# Designing a minibinder for bacterial 8-oxo-dGTP diphosphatase

Target: MTGTTIKAPLAVCAAVIEKEGKVLLTQRPHGKQQGGFWEFPGGKIDPGESPHQSLKRELSEELAIEIEIDSLLETVYYHYDWGSVLIIAYLCRWTAGELAHIEVADHAWATPEQFSGYHILPADQPILDRLRSRYSEKSTKMNRKREKEMSQSTS

Starting binder: MDEQEIFLSDLALAFIKFMAQEYGFEAFSEKDFVANFSEFLEENGVIISKYSEEELEEYFEKARKIMLKVYEEEKKEYEEEQKKKKKQ

Co-folded model of the target and the binder:
Amino acid sequence: MTGTTIKAPLAVCAAVIEKEGKVLLTQRPHGKQQGGFWEFPGGKIDPGESPHQSLKRELSEELAIEIEIDSLLETVYYHYDWGSVLIIAYLCRWTAGELAHIEVADHAWATPEQFSGYHILPADQPILDRLRSRYSEKSTKMNRKREKEMSQSTS
Amino acid sequence: MDEQEIFLSDLALAFIKFMAQEYGFEAFSEKDFVANFSEFLEENGVIISKYSEEELEEYFEKARKIMLKVYEEEKKEYEEEQKKKKKQ
Repeated sequence: MTGTTIKAPLAVCAAVIEKEGKVLLTQRPHGKQQGGFWEFPGGKIDPGESPHQSLKRELSEELAIEIEIDSLLETVYYHYDWGSVLIIAYLCRWTAGELAHIEVADHAWATPEQFSGYHILPADQPILDRLRSRYSEKSTKMNRKREKEMSQSTS
Repeated sequence: MDEQEIFLSDLALAFIKFMAQEYGFEAFSEKDFVANFSEFLEENGVIISKYSEEELEEYFEKARKIMLKVYEEEKKEYEEEQKKKKKQ
């Protein structure tokens, strides 16, 4: 029927939780596929869930925390031998709960400068790149604000 | 805005970026984007298990309208990026 058909990817959500200029990374449980690698927490969207519902469920299951989703940050397409995934990464805030390692081996709060110290899943690399740009833009915006305030106050 | 509209908007944006990354933004017509988005929704199982036949029709009609809106916004962004590249 249609003239052009694509191979549909599996939809996956990821939470980018920001806190004090850092983002949350979690370590995959040792003994699982790609165990020991670091990633943004999240997972597959279950049938009948929205991306927001999926992320809230996954963060509760993996870390025992509650989050609020702020906005879409980035999308990532990645090919595996078995198929393709489409990762939908949201900026989120931690709002409640005490972080516990339920379905993760460890966690870390990292700045963009610290990302190279973690063995992060290749599929998450574009999210890291987006965050580097985002934090560079924030730094530039903050510098302009300081310069503007200085010029307005020194007269 | 209801949660379903937020959901469909987020998915539509992600899907367009996926198609642009995988195939190139200019590889598909507006019609092709809409058709492939509908198939993406069906294949991921997000819709069918929850809805009556009438509810499915409303859902897909809503999805088409949202995809068209997101497509037009992304097309504008794409065209602006191409203009910047040509001026450099």

All structures and outcomes here are model predictions, plausible but untested.

## Isoleucine in place of Asn44

Problem: With isoleucine in place of Asn44, in the binder's second helix, is predicted binding tightened or loosened?

Solution: Seemingly neither, so the starting design remains the incumbent. Asparagine hydrogen-bonds to the target backbone at Pro9 and Ala11. Isoleucine only grazes Ala11, Ile45, Ile88 and their neighbours, though burying its greasy surface may offset the lost bonds.

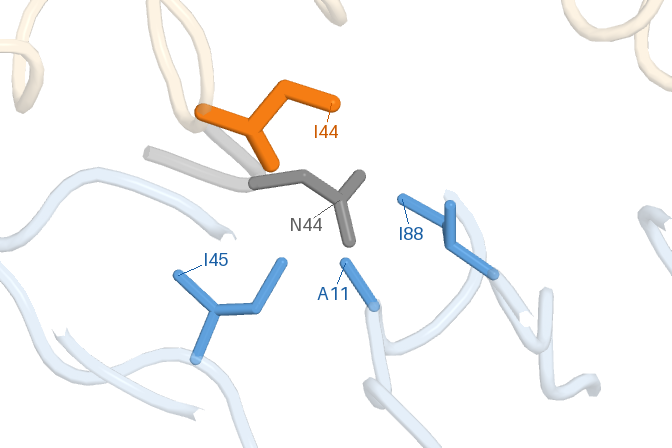
Isoleucine (orange) in place of Asn44 (gray, overlaid), with target Ala11, Ile45 and Ile88 (blue). These views use one predicted model apiece and draw its polar contacts as dashes; the description keeps to bonds found in a majority of the models.

## Arginine in place of Phe15

Problem: With arginine in place of first-helix Phe15, how does the candidate compare with the incumbent?

Solution: It is predicted to bind worse and is dropped. Phenylalanine rests against target Ile6, whereas the candidate cannot be reliably placed. A charge probably suits this hydrophobic spot poorly.

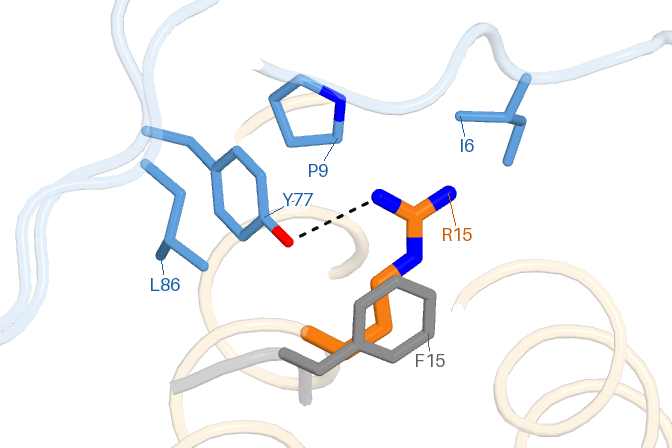
Arginine in place of Phe15, with target Ile6, Pro9, Tyr77 and Leu86.

## Valine in place of Ala14, leucine in place of Phe18

Problem: Do these first-helix swaps make the binder stickier?

Solution: No, predictably placed or not, it is computed to be less sticky, and both are discarded. Ala14 touches target Thr75 and Leu86, while Phe18 spans Ile6, Pro9, Tyr77 and Leu86. The new binding position is uncertain. Valine may crowd its site, or leucine underfill its own.

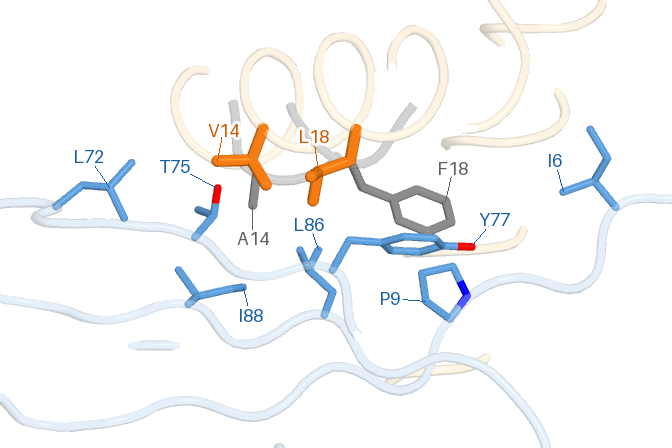
Valine and leucine in place of Ala14 and Phe18, with target residues including Thr75, Tyr77 and Leu86.

## Serine in place of Phe28, isoleucine in place of Asn36

Problem: Does the binder bind better with these swaps?

Solution: No, worse in the model, so neither stays. Phe28, in a loop, covers target Thr4 and Ile6, and second-helix Asn36 hydrogen-bonds to their backbone. No trustworthy complex emerges. Losing either the ring or the amide could be responsible.

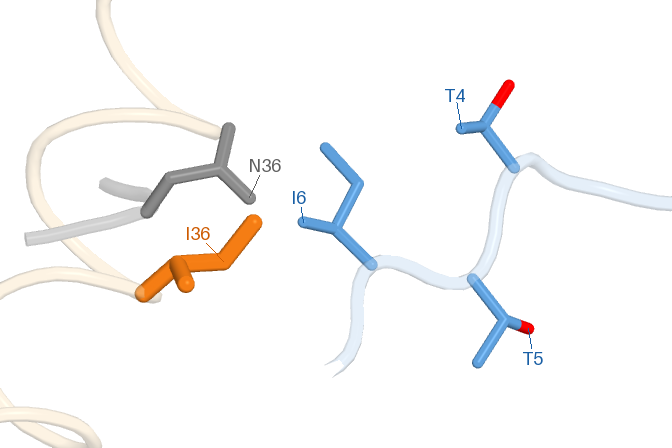
Isoleucine in place of Asn36, with target Thr4, Thr5 and Ile6.

## Tryptophan in place of Asp10

Problem: How does the candidate with tryptophan in place of first-helix Asp10 stack up against the incumbent?

Solution: Behind it in predicted binding, so it is dropped. Aspartate touches and hydrogen-bonds to target Tyr90. With tryptophan, the model finds no dependable fit, perhaps because the double ring is too bulky.

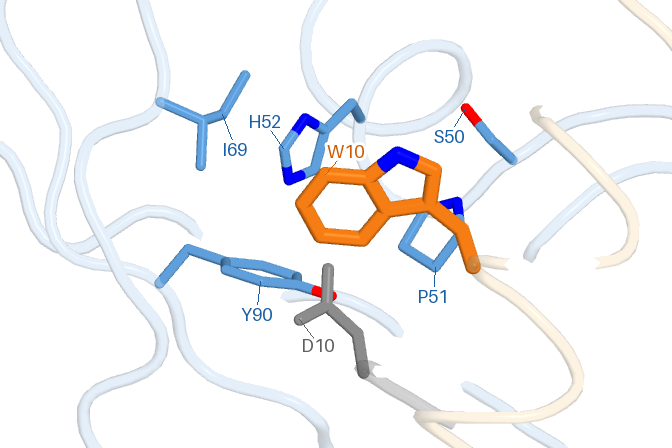
Tryptophan in place of Asp10, overlaid on the earlier complex, with target residues including Pro51, His52 and Tyr90.

## Histidine in place of Asp10

Problem: Tighter or looser binding with histidine in place of Asp10?

Solution: Neither, really, by prediction, and the incumbent stands. Histidine gives up target Tyr90 and merely brushes Thr75. That hydrogen bond therefore seems dispensable, pointing to size as tryptophan's problem.

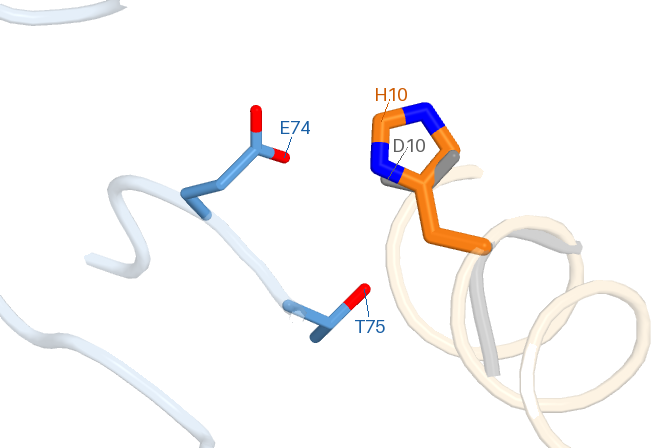
Histidine in place of Asp10 (overlaid), with target Glu74 and Thr75.

## Methionine in place of Ala14

Problem: With methionine in place of Ala14, is predicted binding tightened or loosened?

Solution: Loosened, by the look of it, so alanine stays. Its methyl group sits against target Thr75 and Leu86, while methionine leaves the docking in doubt. There is probably little spare room against these strands.

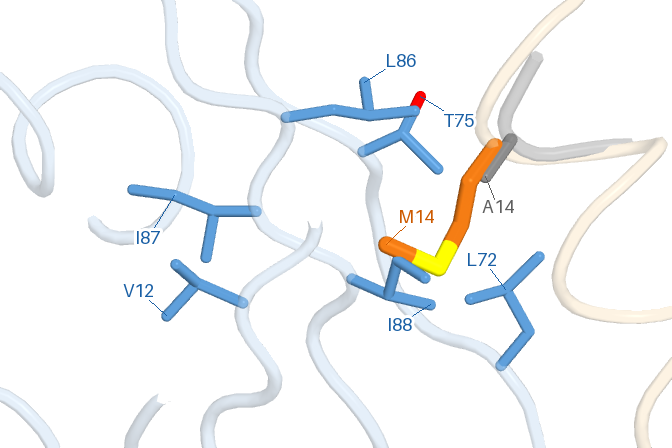
Methionine in place of Ala14, overlaid on the earlier complex, with target residues including Thr75, Leu86 and Ile88.

## Threonine in place of Asn36

Problem: With threonine in place of Asn36, how does the candidate compare with the incumbent?

Solution: It is expected to bind worse and is set aside, with no convincing arrangement on the target. Shorter and branched, threonine probably cannot reproduce the amide's bonds to the backbone of target Thr4 and Ile6. Isoleucine earlier could not have made them either.

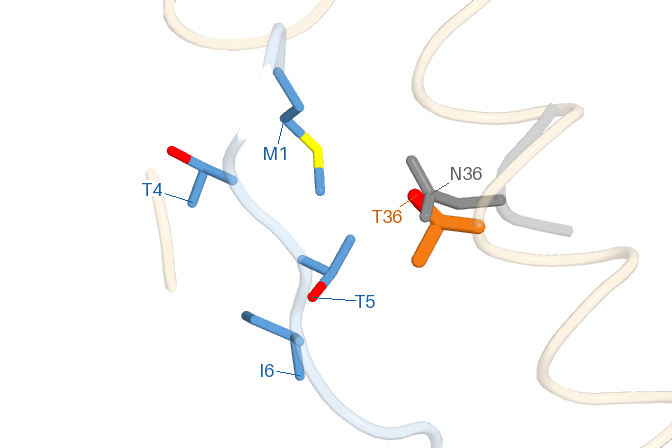
Threonine in place of Asn36, with target Met1, Thr4, Thr5 and Ile6.

## Tryptophan in place of Tyr51

Problem: Does tryptophan in place of Tyr51, in a binder loop, make the binder stickier?

Solution: Yes, stickier in the model, and this becomes the incumbent. Neither residue consistently touches the target. Elsewhere, binder Asn44 gains contact with target Leu10, while binder Asp10 stops nestling against target Tyr90. These shifts offer no clear explanation, and the benefit may be indirect.

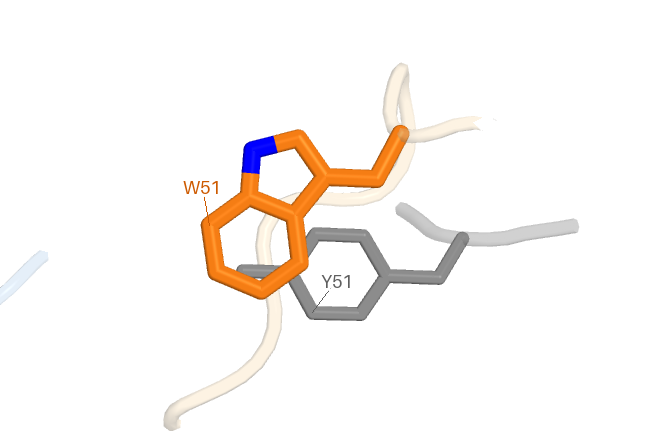
Tryptophan in place of Tyr51, with no target residue close enough to draw.

## Valine in place of Ile47

Problem: Does the binder bind better with valine in place of loop residue Ile47?

Solution: No, about the same by prediction, so isoleucine stays. Its backbone hydrogen-bonds to that of target Gly48, which valine only skims. Neither that bond nor the extra carbon appears decisive.

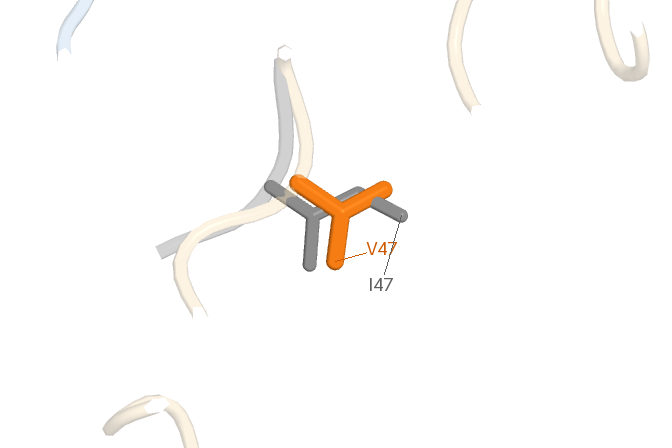
Valine in place of Ile47, with no target residue close enough to draw.

## Histidine in place of Phe40

Problem: How does the candidate with histidine in place of second-helix Phe40 stack up against the incumbent?

Solution: Far behind it in predicted binding, and it is rejected. Phenylalanine lies across target Ala8, Pro9, Ala11 and Leu86, all nonpolar. With histidine the complex is unresolved, probably because a smaller, polar ring matches that patch badly.

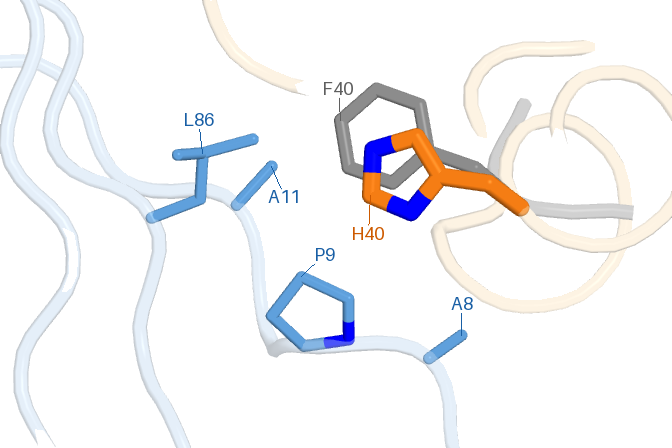
Histidine in place of Phe40, with target Ala8, Pro9, Ala11 and Leu86.

## Glutamate in place of Phe7

Problem: Tighter or looser binding with glutamate in place of first-helix Phe7?

Solution: Tighter, the model predicts, and the swap joins Trp51 in the incumbent. Phenylalanine simply leans on target Ser50, Pro51 and His52. Glutamate still touches the last two, and hydrogen-bonds to Ser50 and to His52's side chain and backbone. A carboxylate likely suits the exposed backbone NH groups where this target helix begins.

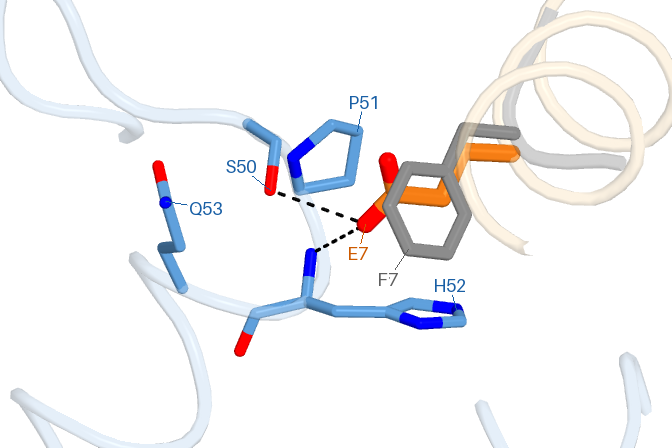
Glutamate in place of Phe7, with target Ser50, Pro51, His52 and Gln53.

## Tyrosine in place of Phe18

Problem: With tyrosine in place of Phe18, is predicted binding tightened or loosened?

Solution: Seemingly neither, so phenylalanine stays. Both rings cover target Ile6, Pro9, Tyr77 and Leu86. The added hydroxyl seems tolerated but forms no hydrogen bond to the target.

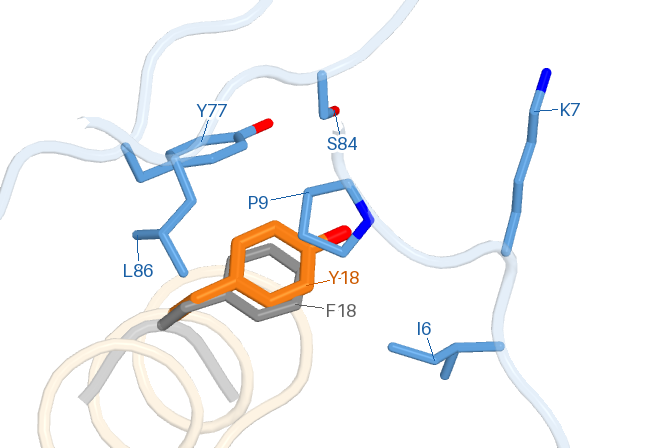
Tyrosine in place of Phe18, with target residues including Ile6, Pro9, Tyr77 and Leu86.

## Glutamate in place of Lys17, phenylalanine in place of Met19

Problem: Following these first-helix swaps, how does the candidate compare with the incumbent?

Solution: It is predicted to bind far worse, and both are discarded. Glutamate hydrogen-bonds to target Thr75, which lysine hardly reaches, and phenylalanine keeps methionine's contact with target Ile6. The contacts do not explain the drop, and neither swap can be singled out.

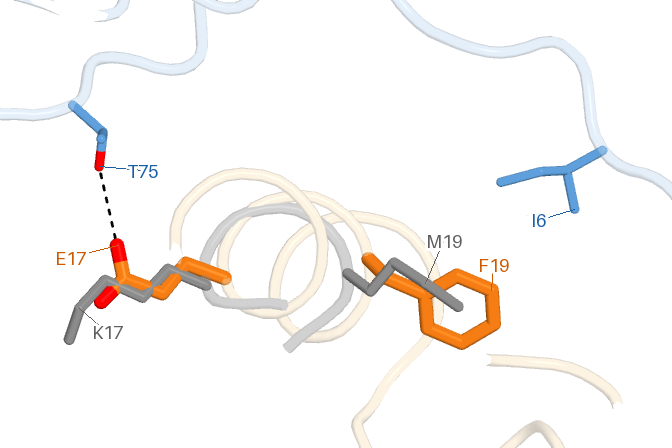
Glutamate and phenylalanine in place of Lys17 and Met19, with target Ile6 and Thr75.

## Isoleucine in place of Val46, serine in place of Ile48

Problem: Do these loop swaps make the binder stickier?

Solution: Yes, far stickier in the model, and both are kept. Valine only grazes target Ile45, Glu49 and Pro51, while the larger isoleucine settles against Ile45. Serine loses Ile48's faint contact with target Gly48. Closer packing or a more polar loop surface could help, but the credit cannot be divided.

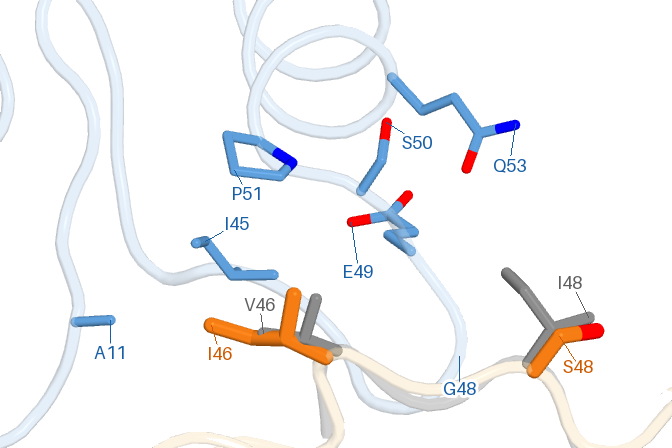
Isoleucine and serine in place of Val46 and Ile48, with target residues including Ile45, Gly48 and Pro51.

## The final design

The best design carries Glu7, Ile46, Ser48 and Trp51. It is predicted to bind far better than the start, with a confidently modelled interface.

Final binder: MDEQEIELSDLALAFIKFMAQEYGFEAFSEKDFVANFSEFLEENGIISSKWSEEELEEYFEKARKIMLKVYEEEKKEYEEEQKKKKKQ

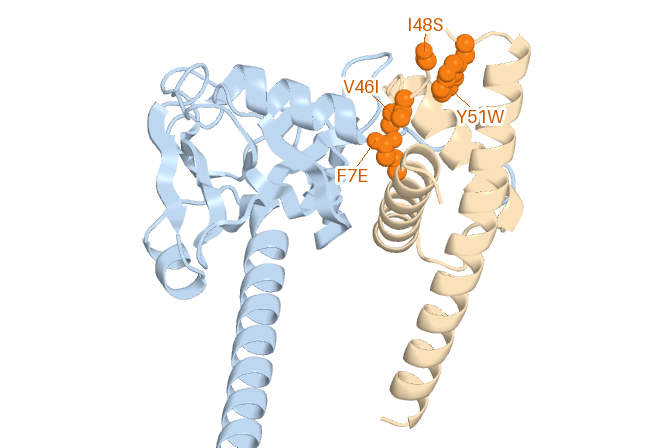
The final complex, with the target pale blue, the binder pale orange and changed side chains as orange spheres.

## What this target wants

The predictions favor a hydrophobic centre: binder Phe15 against target Ile6, Phe40 over Pro9, Ala11 and Leu86, and phenylalanine or tyrosine at binder position 18. Around it, they favor Asn36 bonding to the backbone of target Thr4 and Ile6, and Glu7 meeting target Ser50 and His52. In the binder's loop, they prefer Trp51, and Ile46 together with Ser48. Binder positions 44 and 47 tolerate some change.

They disfavor charge or polarity at binder positions 15 and 40, enlarging Ala14, tryptophan at 10, losing the amide at 36, and pairing Glu17 with Phe19.